Biochemist: Which surface of the target does this binder cover?

Structural biologist: A mostly helical face and its neighbouring loops, on a response regulator receiver domain-containing protein from Pontibacter. All structures and binding outcomes here come from prediction, not measurement.

Biochemist: The target sequence is: MNKLTNILLVDDDPIANYVNKTLLEKIDGVEQVTTAPNGKVALQLLEQQTSPNNTPDLILLDINMPVMNGIEFMQAYKELAIEGKETIKVIILTTSNHPRDLACFTDLPIAGFLNKPLTSGKISGLLDEHFPA

The starting 94-residue minibinder is: QKLTKREFFELVAEKFDKYPKEDDFDDFLVSFFSIYQSSKGFFTPDDKIEVFEPLREKFPDNKKYREFFNDLIELLKIAKRNDNKDFHEEFARQ

Backbone model:
């Protein structure tokens, strides 16, 4: 069972990255929260892995971003060959509860969805579901 | 999407009354971000700085809140430079 040590946070809004990183760094055991401003940078960070220990355990991915949005990222990520990929949990951060908005991810390798904003309660639920002690 | 700068200021300032202590800061962050997300897409970096500067000064006795708004203002200043940097990078590339 994977411990949550490394988090990759993908969002084009630097304020969103700042606030979410601040909350995530409070999780016991988390050693690193890395931010990327879009899907392209997120893919580059994943491709540049030189050690399996630097592979993120969790990717929190916003949908609407310039350059490469969350759907485009997941399409490229699906085909990406990196060590440890199958242990990475990808969770989509969304403002929508509508099934149509979520259906875009039907055939993509995601672990789930969380509604924004990220809260302590939602973080606890994510840990209980995907990173049980 | 409908929030004016004044309305955003007032909604955030109201949270100072609800979360006055440094131990409340995480709850404030969640509330702030909820309000911030509802306004996403309407505020330029300059608009956001114009709102965040007086918010920083509204609660001067709470160092953690002051540091938070200082950090946000600096992030926005960097974001402004990076938007302009794409133009300069095109000429300075090599």
């Amino acid at each position: 069972m994977n411990k949550l040590t490394n988090i990759l946070l993908v969002d084009d809004d630097p304020i969103a990255n700042y606030v979410n990183k601040t909350l995530l760094e409070k999780i016991d055991g988390v050693e690193q929260v890395t931010t990327a401003p879009n899907g392209k940078v997120a893919l580059q960070l994943l491709e540049q892995q030189t050690s399996p220990n630097n592979t993120p355990d969790l990717i929190l991915l916003d949908i609407n971003m310039p350059v490469m949005n969350g759907i485009e990222f997941m399409q490229a990520y699906k085909e990406l060959a990196i060590e440890g990929k199958e242990t990475i949990k990808v969770i989509i951060l969304t403002t929508s509860n509508h099934p149509r908005d979520l259906a875009c991810f039907t055939d993509l390798p995601i672990a789930g969805f969380l509604n924004k904003p990220l809260t302590s309660g939602k973080i606890s639920g994510l840990l209980d579901e995907h990173f049980p002690a | 999407q409908k929030l004016t700068k004044r309305e955003f200021f007032e909604l955030v300032a109201e949270k100072f009354d609800k979360y006055p202590k440094e131990d409340d800061f995480d709850d404030f962050l969640v509330s702030f971000f909820s309000i911030y997300q509802s306004s996403k897409g309407f505020f330029t970096p300059d608009d956001k700085i114009e709102v965040f500067e007086p918010l920083r000064e509204k609660f001067p006795d709470n160092k953690k809140y002051r540091e938070f708004f200082n950090d946000l203002i600096e992030l926005l200043k960097i974001a402004k430079r990076n938007d302009n940097k794409d133009f300069h990078e095109e000429f300075a590339r090599q």

Each mutant is made from the running best and compared with it. Tell me plainly whether the binder substitutions D26E and L76K help or harm predicted binding.

Structural biologist: They harm it. In helix 2, E26 still touches target K26 but loses the aspartate's salt bridge. In helix 4, K76 brings a charge against target I15, where leucine offers a hydrophobic match. Either could be responsible.

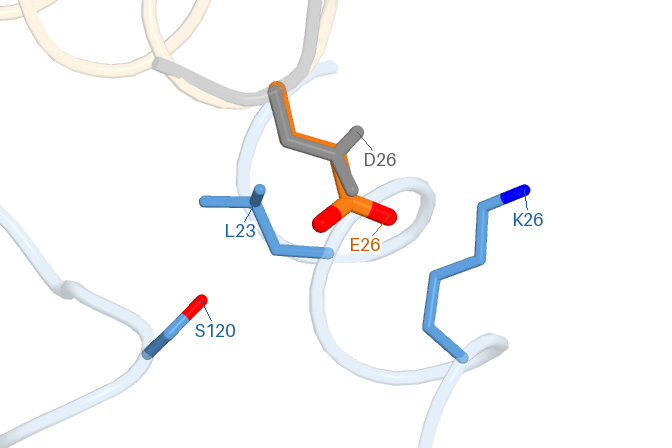
D26E near target L23, K26 and S120, with the old side chain gray, the new one orange and target residues blue. Dashes in these pictures mark polar contacts in a single prediction; the text follows the consensus of the predictions, so the two can differ.

Biochemist: Does the A79M mutant retain, exceed or fall short of the running best's predicted binding?

Structural biologist: It retains it. Alanine in helix 4 only grazes target P14, while methionine rests against it, but the fuller contact brings no clear gain. The starting design stays.

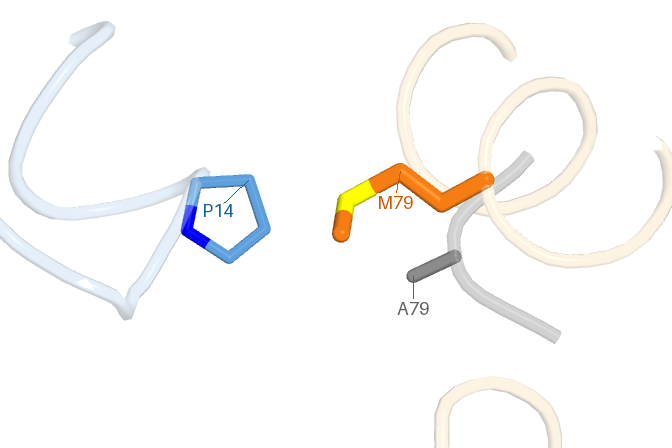
A79M beside target P14.

Biochemist: Would F68V with L75E tighten or loosen the modelled grip?

Structural biologist: Neither, likely. These helix 4 positions give up their packing, 68 on target Y18 and V19, and 75 on target P14 and Y18, keeping only glancing contacts. Binder K40 also loses its salt bridge to target D11. The contacts don't explain why this costs so little.

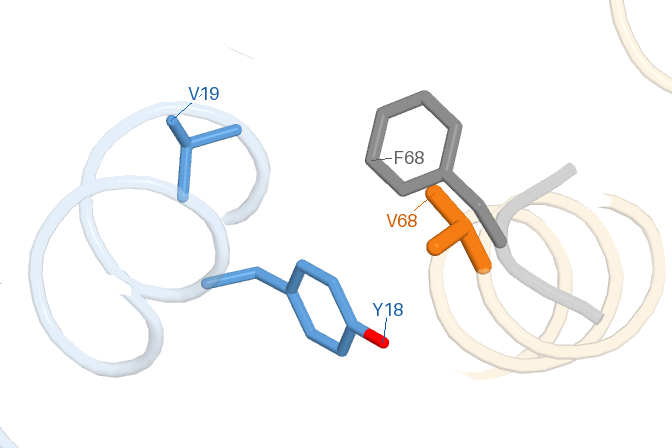
F68V beside target Y18 and V19.

Biochemist: Is predicted binding impaired by F33M with D71K?

Structural biologist: Not at all; it's enhanced, and this becomes the running best. In helix 2, M33 keeps phenylalanine's contacts with target A16 and V19 but leaves N20 and P117. In helix 4, K71 lies against target Y18 without aspartate's hydrogen bond. Flexible methionine may fit more comfortably than a rigid ring, though this pair alone cannot assign credit.

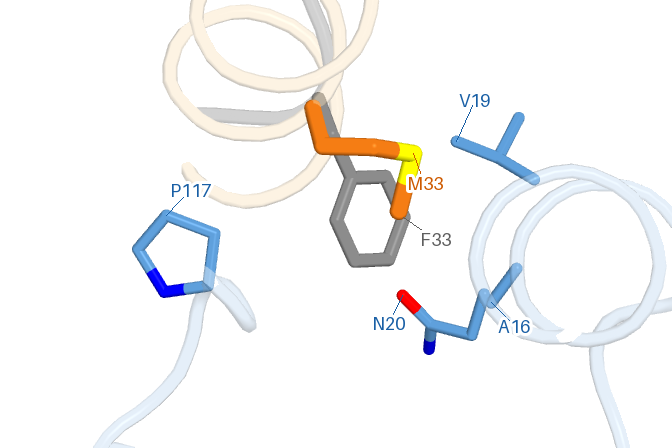
F33M with target A16, V19, N20 and P117.

Biochemist: Would N84L be a step backward in the predictions?

Structural biologist: No, more like standing still. Neither asparagine nor leucine at this helix 4 position touches the target steadily, so the added hydrophobic surface has no partner.

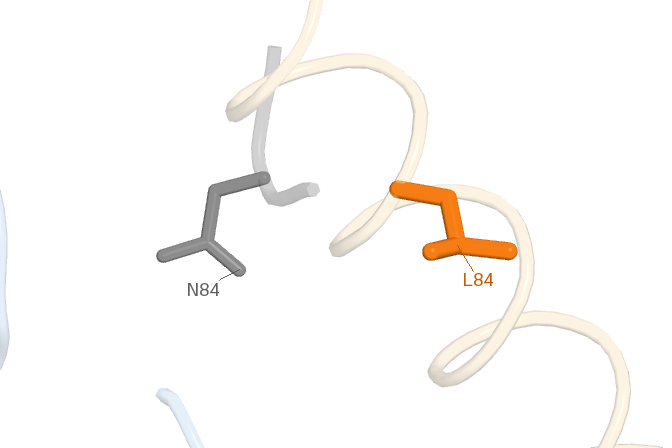
N84L, with the old binder laid onto the new pose and no target residue close enough to draw.

Biochemist: Is M33W with K71Y predicted to be harmful or helpful?

Structural biologist: Very harmful, apparently. W33 keeps target A16 but trades V19 for D13 and I15, while Y71 touches target P14 as well as Y18. The pose shifts: binder L75 gains target I15, but binder V30 leaves target T119, and binder Y36 loses its packing and hydrogen bond with target D13. I suspect the added bulk pushes the binder out of place.

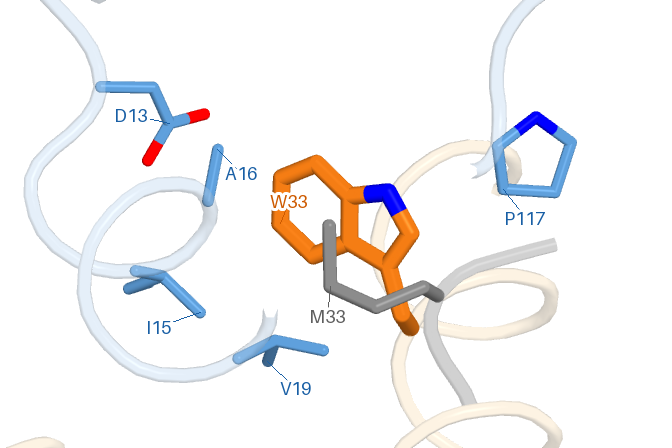
M33W with target D13, I15, A16, V19 and P117.

Biochemist: Does N84Y help or harm computed binding?

Structural biologist: Neither, really. Tyrosine is larger than asparagine and can also hydrogen-bond, yet it finds no lasting target contact.

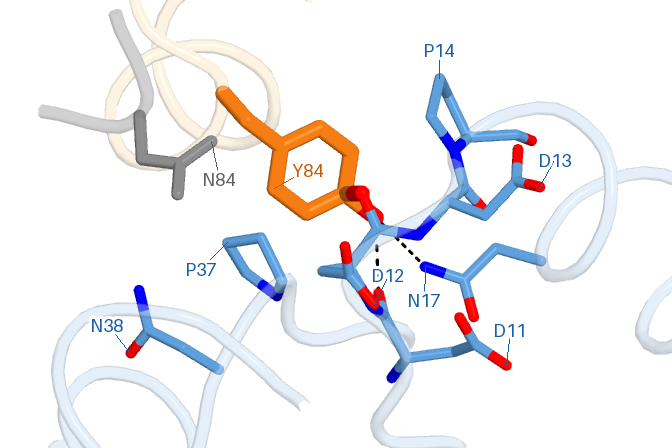
N84Y with nearby target residues, including D12, D13, P14 and N17.

Biochemist: Would the L72F mutant match, exceed or fall short of the running best in predicted binding?

Structural biologist: It falls short. Leucine in helix 4 spans target I15 and Y18, whereas phenylalanine keeps only I15. Binder F52, in helix 3, loses target I15 as binder L75 gains it. The ring seems to disturb the packing around that isoleucine.

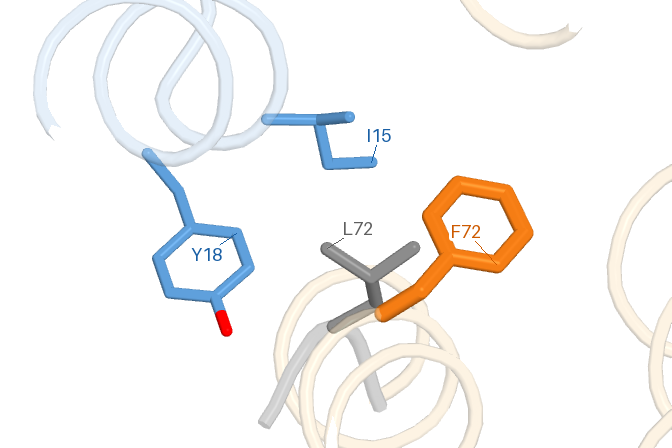
L72F beside target I15 and Y18.

Biochemist: Would N84Y with H88G tighten or loosen the predicted hold?

Structural biologist: Probably neither. Both helix 4 positions lack steady target contacts before and after, so even removing the histidine side chain takes nothing obvious from the interface.

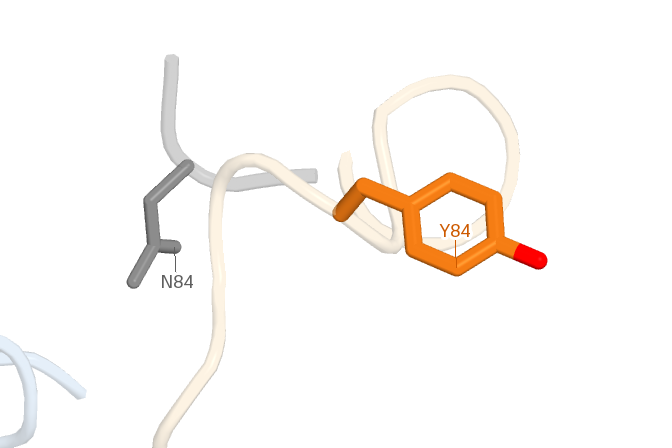
N84Y, with the old binder laid onto the new pose and no target residue within drawing range.

Biochemist: Is modelled binding impaired by L72M with L75M?

Structural biologist: Yes, impaired, although the partners are unchanged: target I15 and Y18 for 72, and target P14 and Y18 for 75. The contacts offer no explanation; perhaps branched leucine fits more snugly at one or both positions.

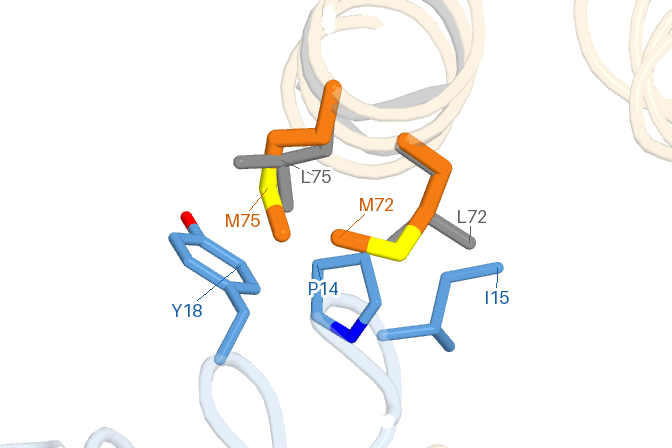
L75M and L72M with target P14, I15 and Y18.

Biochemist: Would F32Y be a step backward?

Structural biologist: Yes, predicted binding worsens sharply. Phenylalanine in helix 2 just brushes target I15, while tyrosine presses on both I15 and V19. That looks like a gain, but it may bury a hydroxyl among hydrophobic side chains with no hydrogen-bond partner.

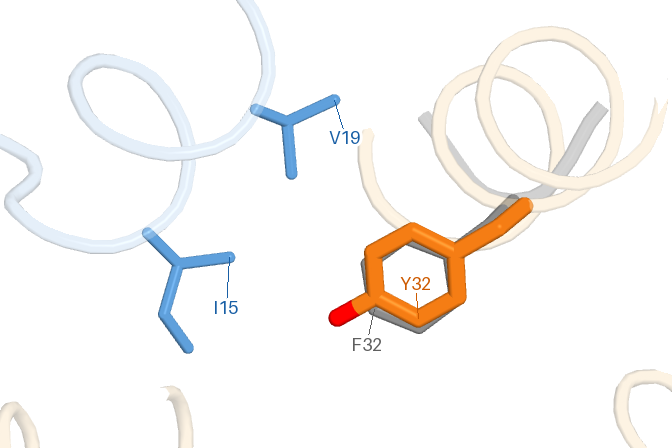
F32Y beside target I15 and V19.

Biochemist: Is L29E with M33Y harmful or helpful?

Structural biologist: Severely harmful, the prediction suggests. L29 in helix 2 nestles against target V19, T22 and L23; glutamate scarcely reaches the first two. Y33 keeps target A16 and V19, adds N20 and P117, and hydrogen-bonds to N20. Binder K40 gains a salt bridge to target D62, while binder D26 stops packing against target K26. A charge on that largely hydrophobic patch is a plausible culprit, but so is the ring at 33.

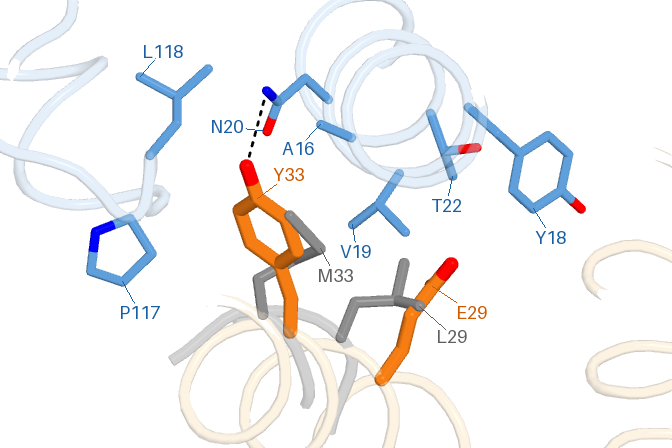
M33Y and L29E with target residues including A16, V19, N20, T22 and P117.

Biochemist: Plainly, do K71D and N84S help or harm predicted binding?

Structural biologist: Neither, really. D71 restores the hydrogen bond to target Y18, and S84 has no steady partner. Since reverting 71 makes little difference here, F33M probably supplied the earlier gain. The running best keeps K71.

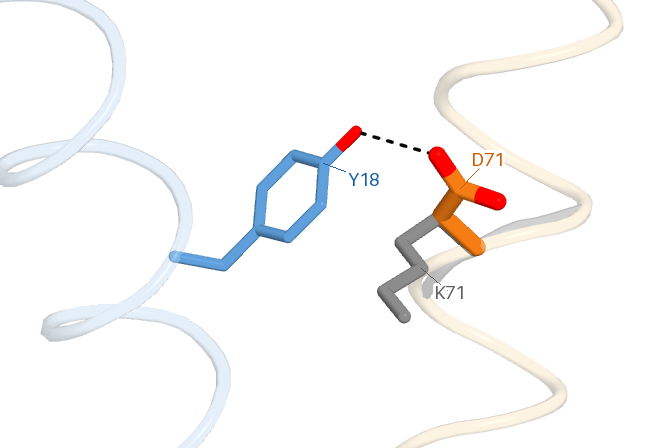
K71D beside target Y18.

Biochemist: With Q37L and H88N, is computed binding retained, raised or lowered?

Structural biologist: Retained. Q37 in helix 2 skims target A16 and K116, whereas leucine packs against target K116 and P117. N88 makes no steady contact. Binder L75 gains target I15, but binder F52 loses it and binder L72 loses target Y18, so gains and losses may cancel.

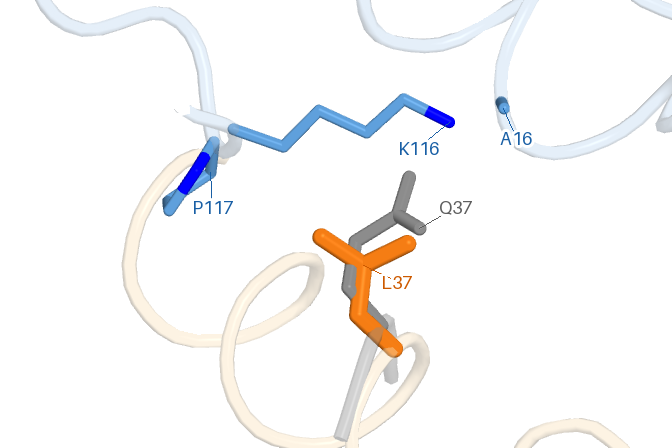
Q37L with target A16, K116 and P117.

Biochemist: Would D26S with F68L tighten or loosen the grip?

Structural biologist: Tighten it, by prediction, making this the running best. S26 touches target K26 without a salt bridge, and L68 keeps target Y18 but releases V19. Smaller side chains may let the helices settle better, though neither substitution is isolated. The salt bridge appears dispensable, which casts more suspicion on L76K in the first mutant.

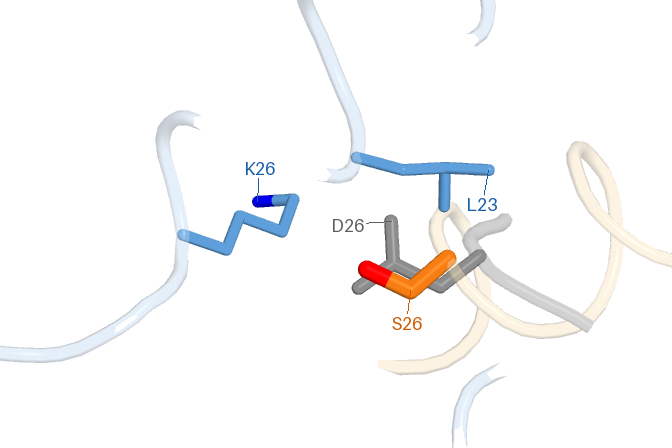
D26S near target L23 and K26.

Biochemist: Does Y36F impair predicted binding?

Structural biologist: Yes, it does. The ring in helix 2 still lies against target D13 and I15, but without the hydroxyl its hydrogen bond to D13 is gone. Binder L72 also loses target Y18. Unlike at 32, a hydroxyl here has a polar partner, which probably explains its value.

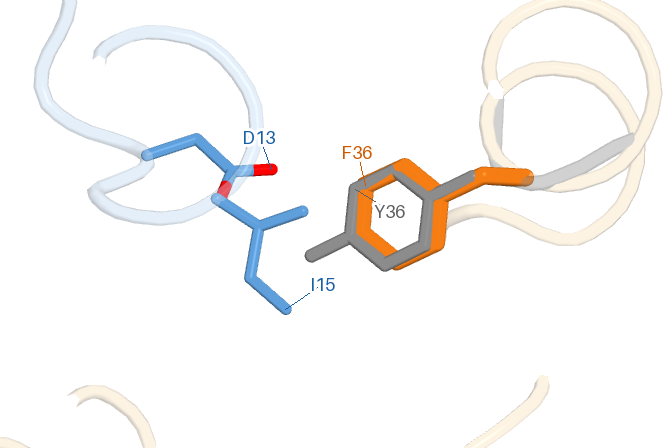
Y36F beside target D13 and I15.

Biochemist: Would K71E with L72A set this binder back?

Structural biologist: Yes, modelled binding worsens greatly. E71 still rests on target Y18, but A72 keeps only target I15 and loses Y18. An acidic residue at 71 was tolerated earlier, so I suspect mainly the gap left by shrinking leucine.

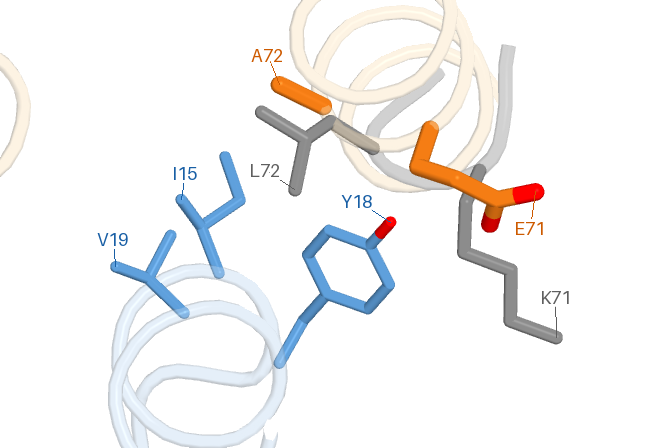
L72A and K71E with target I15, Y18 and V19.

Biochemist: Is V30Y harmful or helpful to predicted binding?

Structural biologist: Helpful, apparently, and it becomes the running best. Valine in helix 2 touches target L23 and T119. Tyrosine keeps both and extends to target L118, S120 and I123, seemingly covering surface that valine is too short to reach.

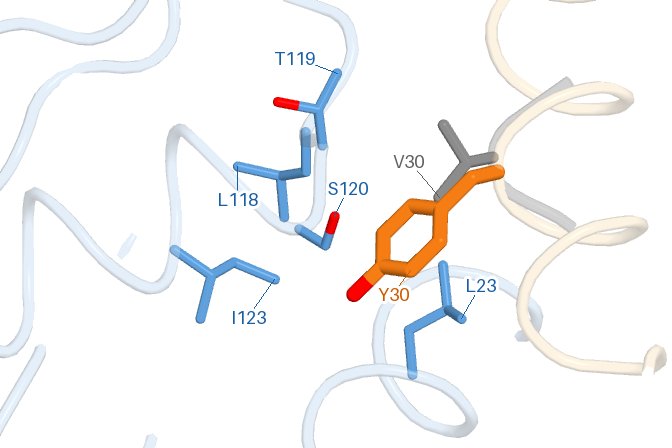
V30Y with target L23, L118, T119, S120 and I123.

Biochemist: Which design comes out best overall?

Structural biologist: That one, carrying D26S, V30Y, F33M, F68L and D71K. It has a confidently modelled interface and is predicted to bind far better than the start.

Its sequence is: QKLTKREFFELVAEKFDKYPKEDDFSDFLYSFMSIYQSSKGFFTPDDKIEVFEPLREKFPDNKKYRELFNKLIELLKIAKRNDNKDFHEEFARQ

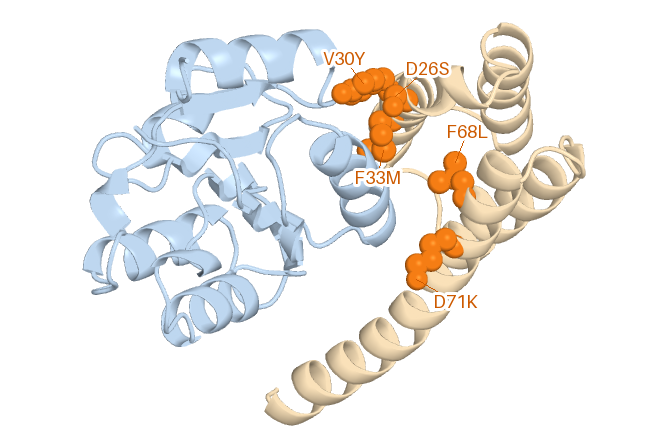
The whole final complex, with the target pale blue, the binder pale orange and side chains that differ from the start as orange spheres.

Biochemist: So what does this target want from a binder?

Structural biologist: The predictions favor closely fitted hydrophobic side chains along the target helix running from P14 to L23. On binder helix 2, that means leucine at 29, phenylalanine at 32 and probably methionine at 33. Tyrosine suits 30, where it reaches target L118 to I123, and 36, where it hydrogen-bonds to target D13 beside binder K40's salt bridge. Binder F52, L72 and L76 gather around target I15, while L68, K71 and L75 cover target Y18. Leucine fares best at 72; there is more latitude at 68 and 71, and little to gain from the substitutions at 37, 79, 84 and 88.

The predictions argue against adding a hydroxyl at 32, removing the one at 36, or putting a ring at 72. On the weaker evidence of paired substitutions, they also disfavor charges at 29 and 76, large aromatics at 33 and shrinking 72.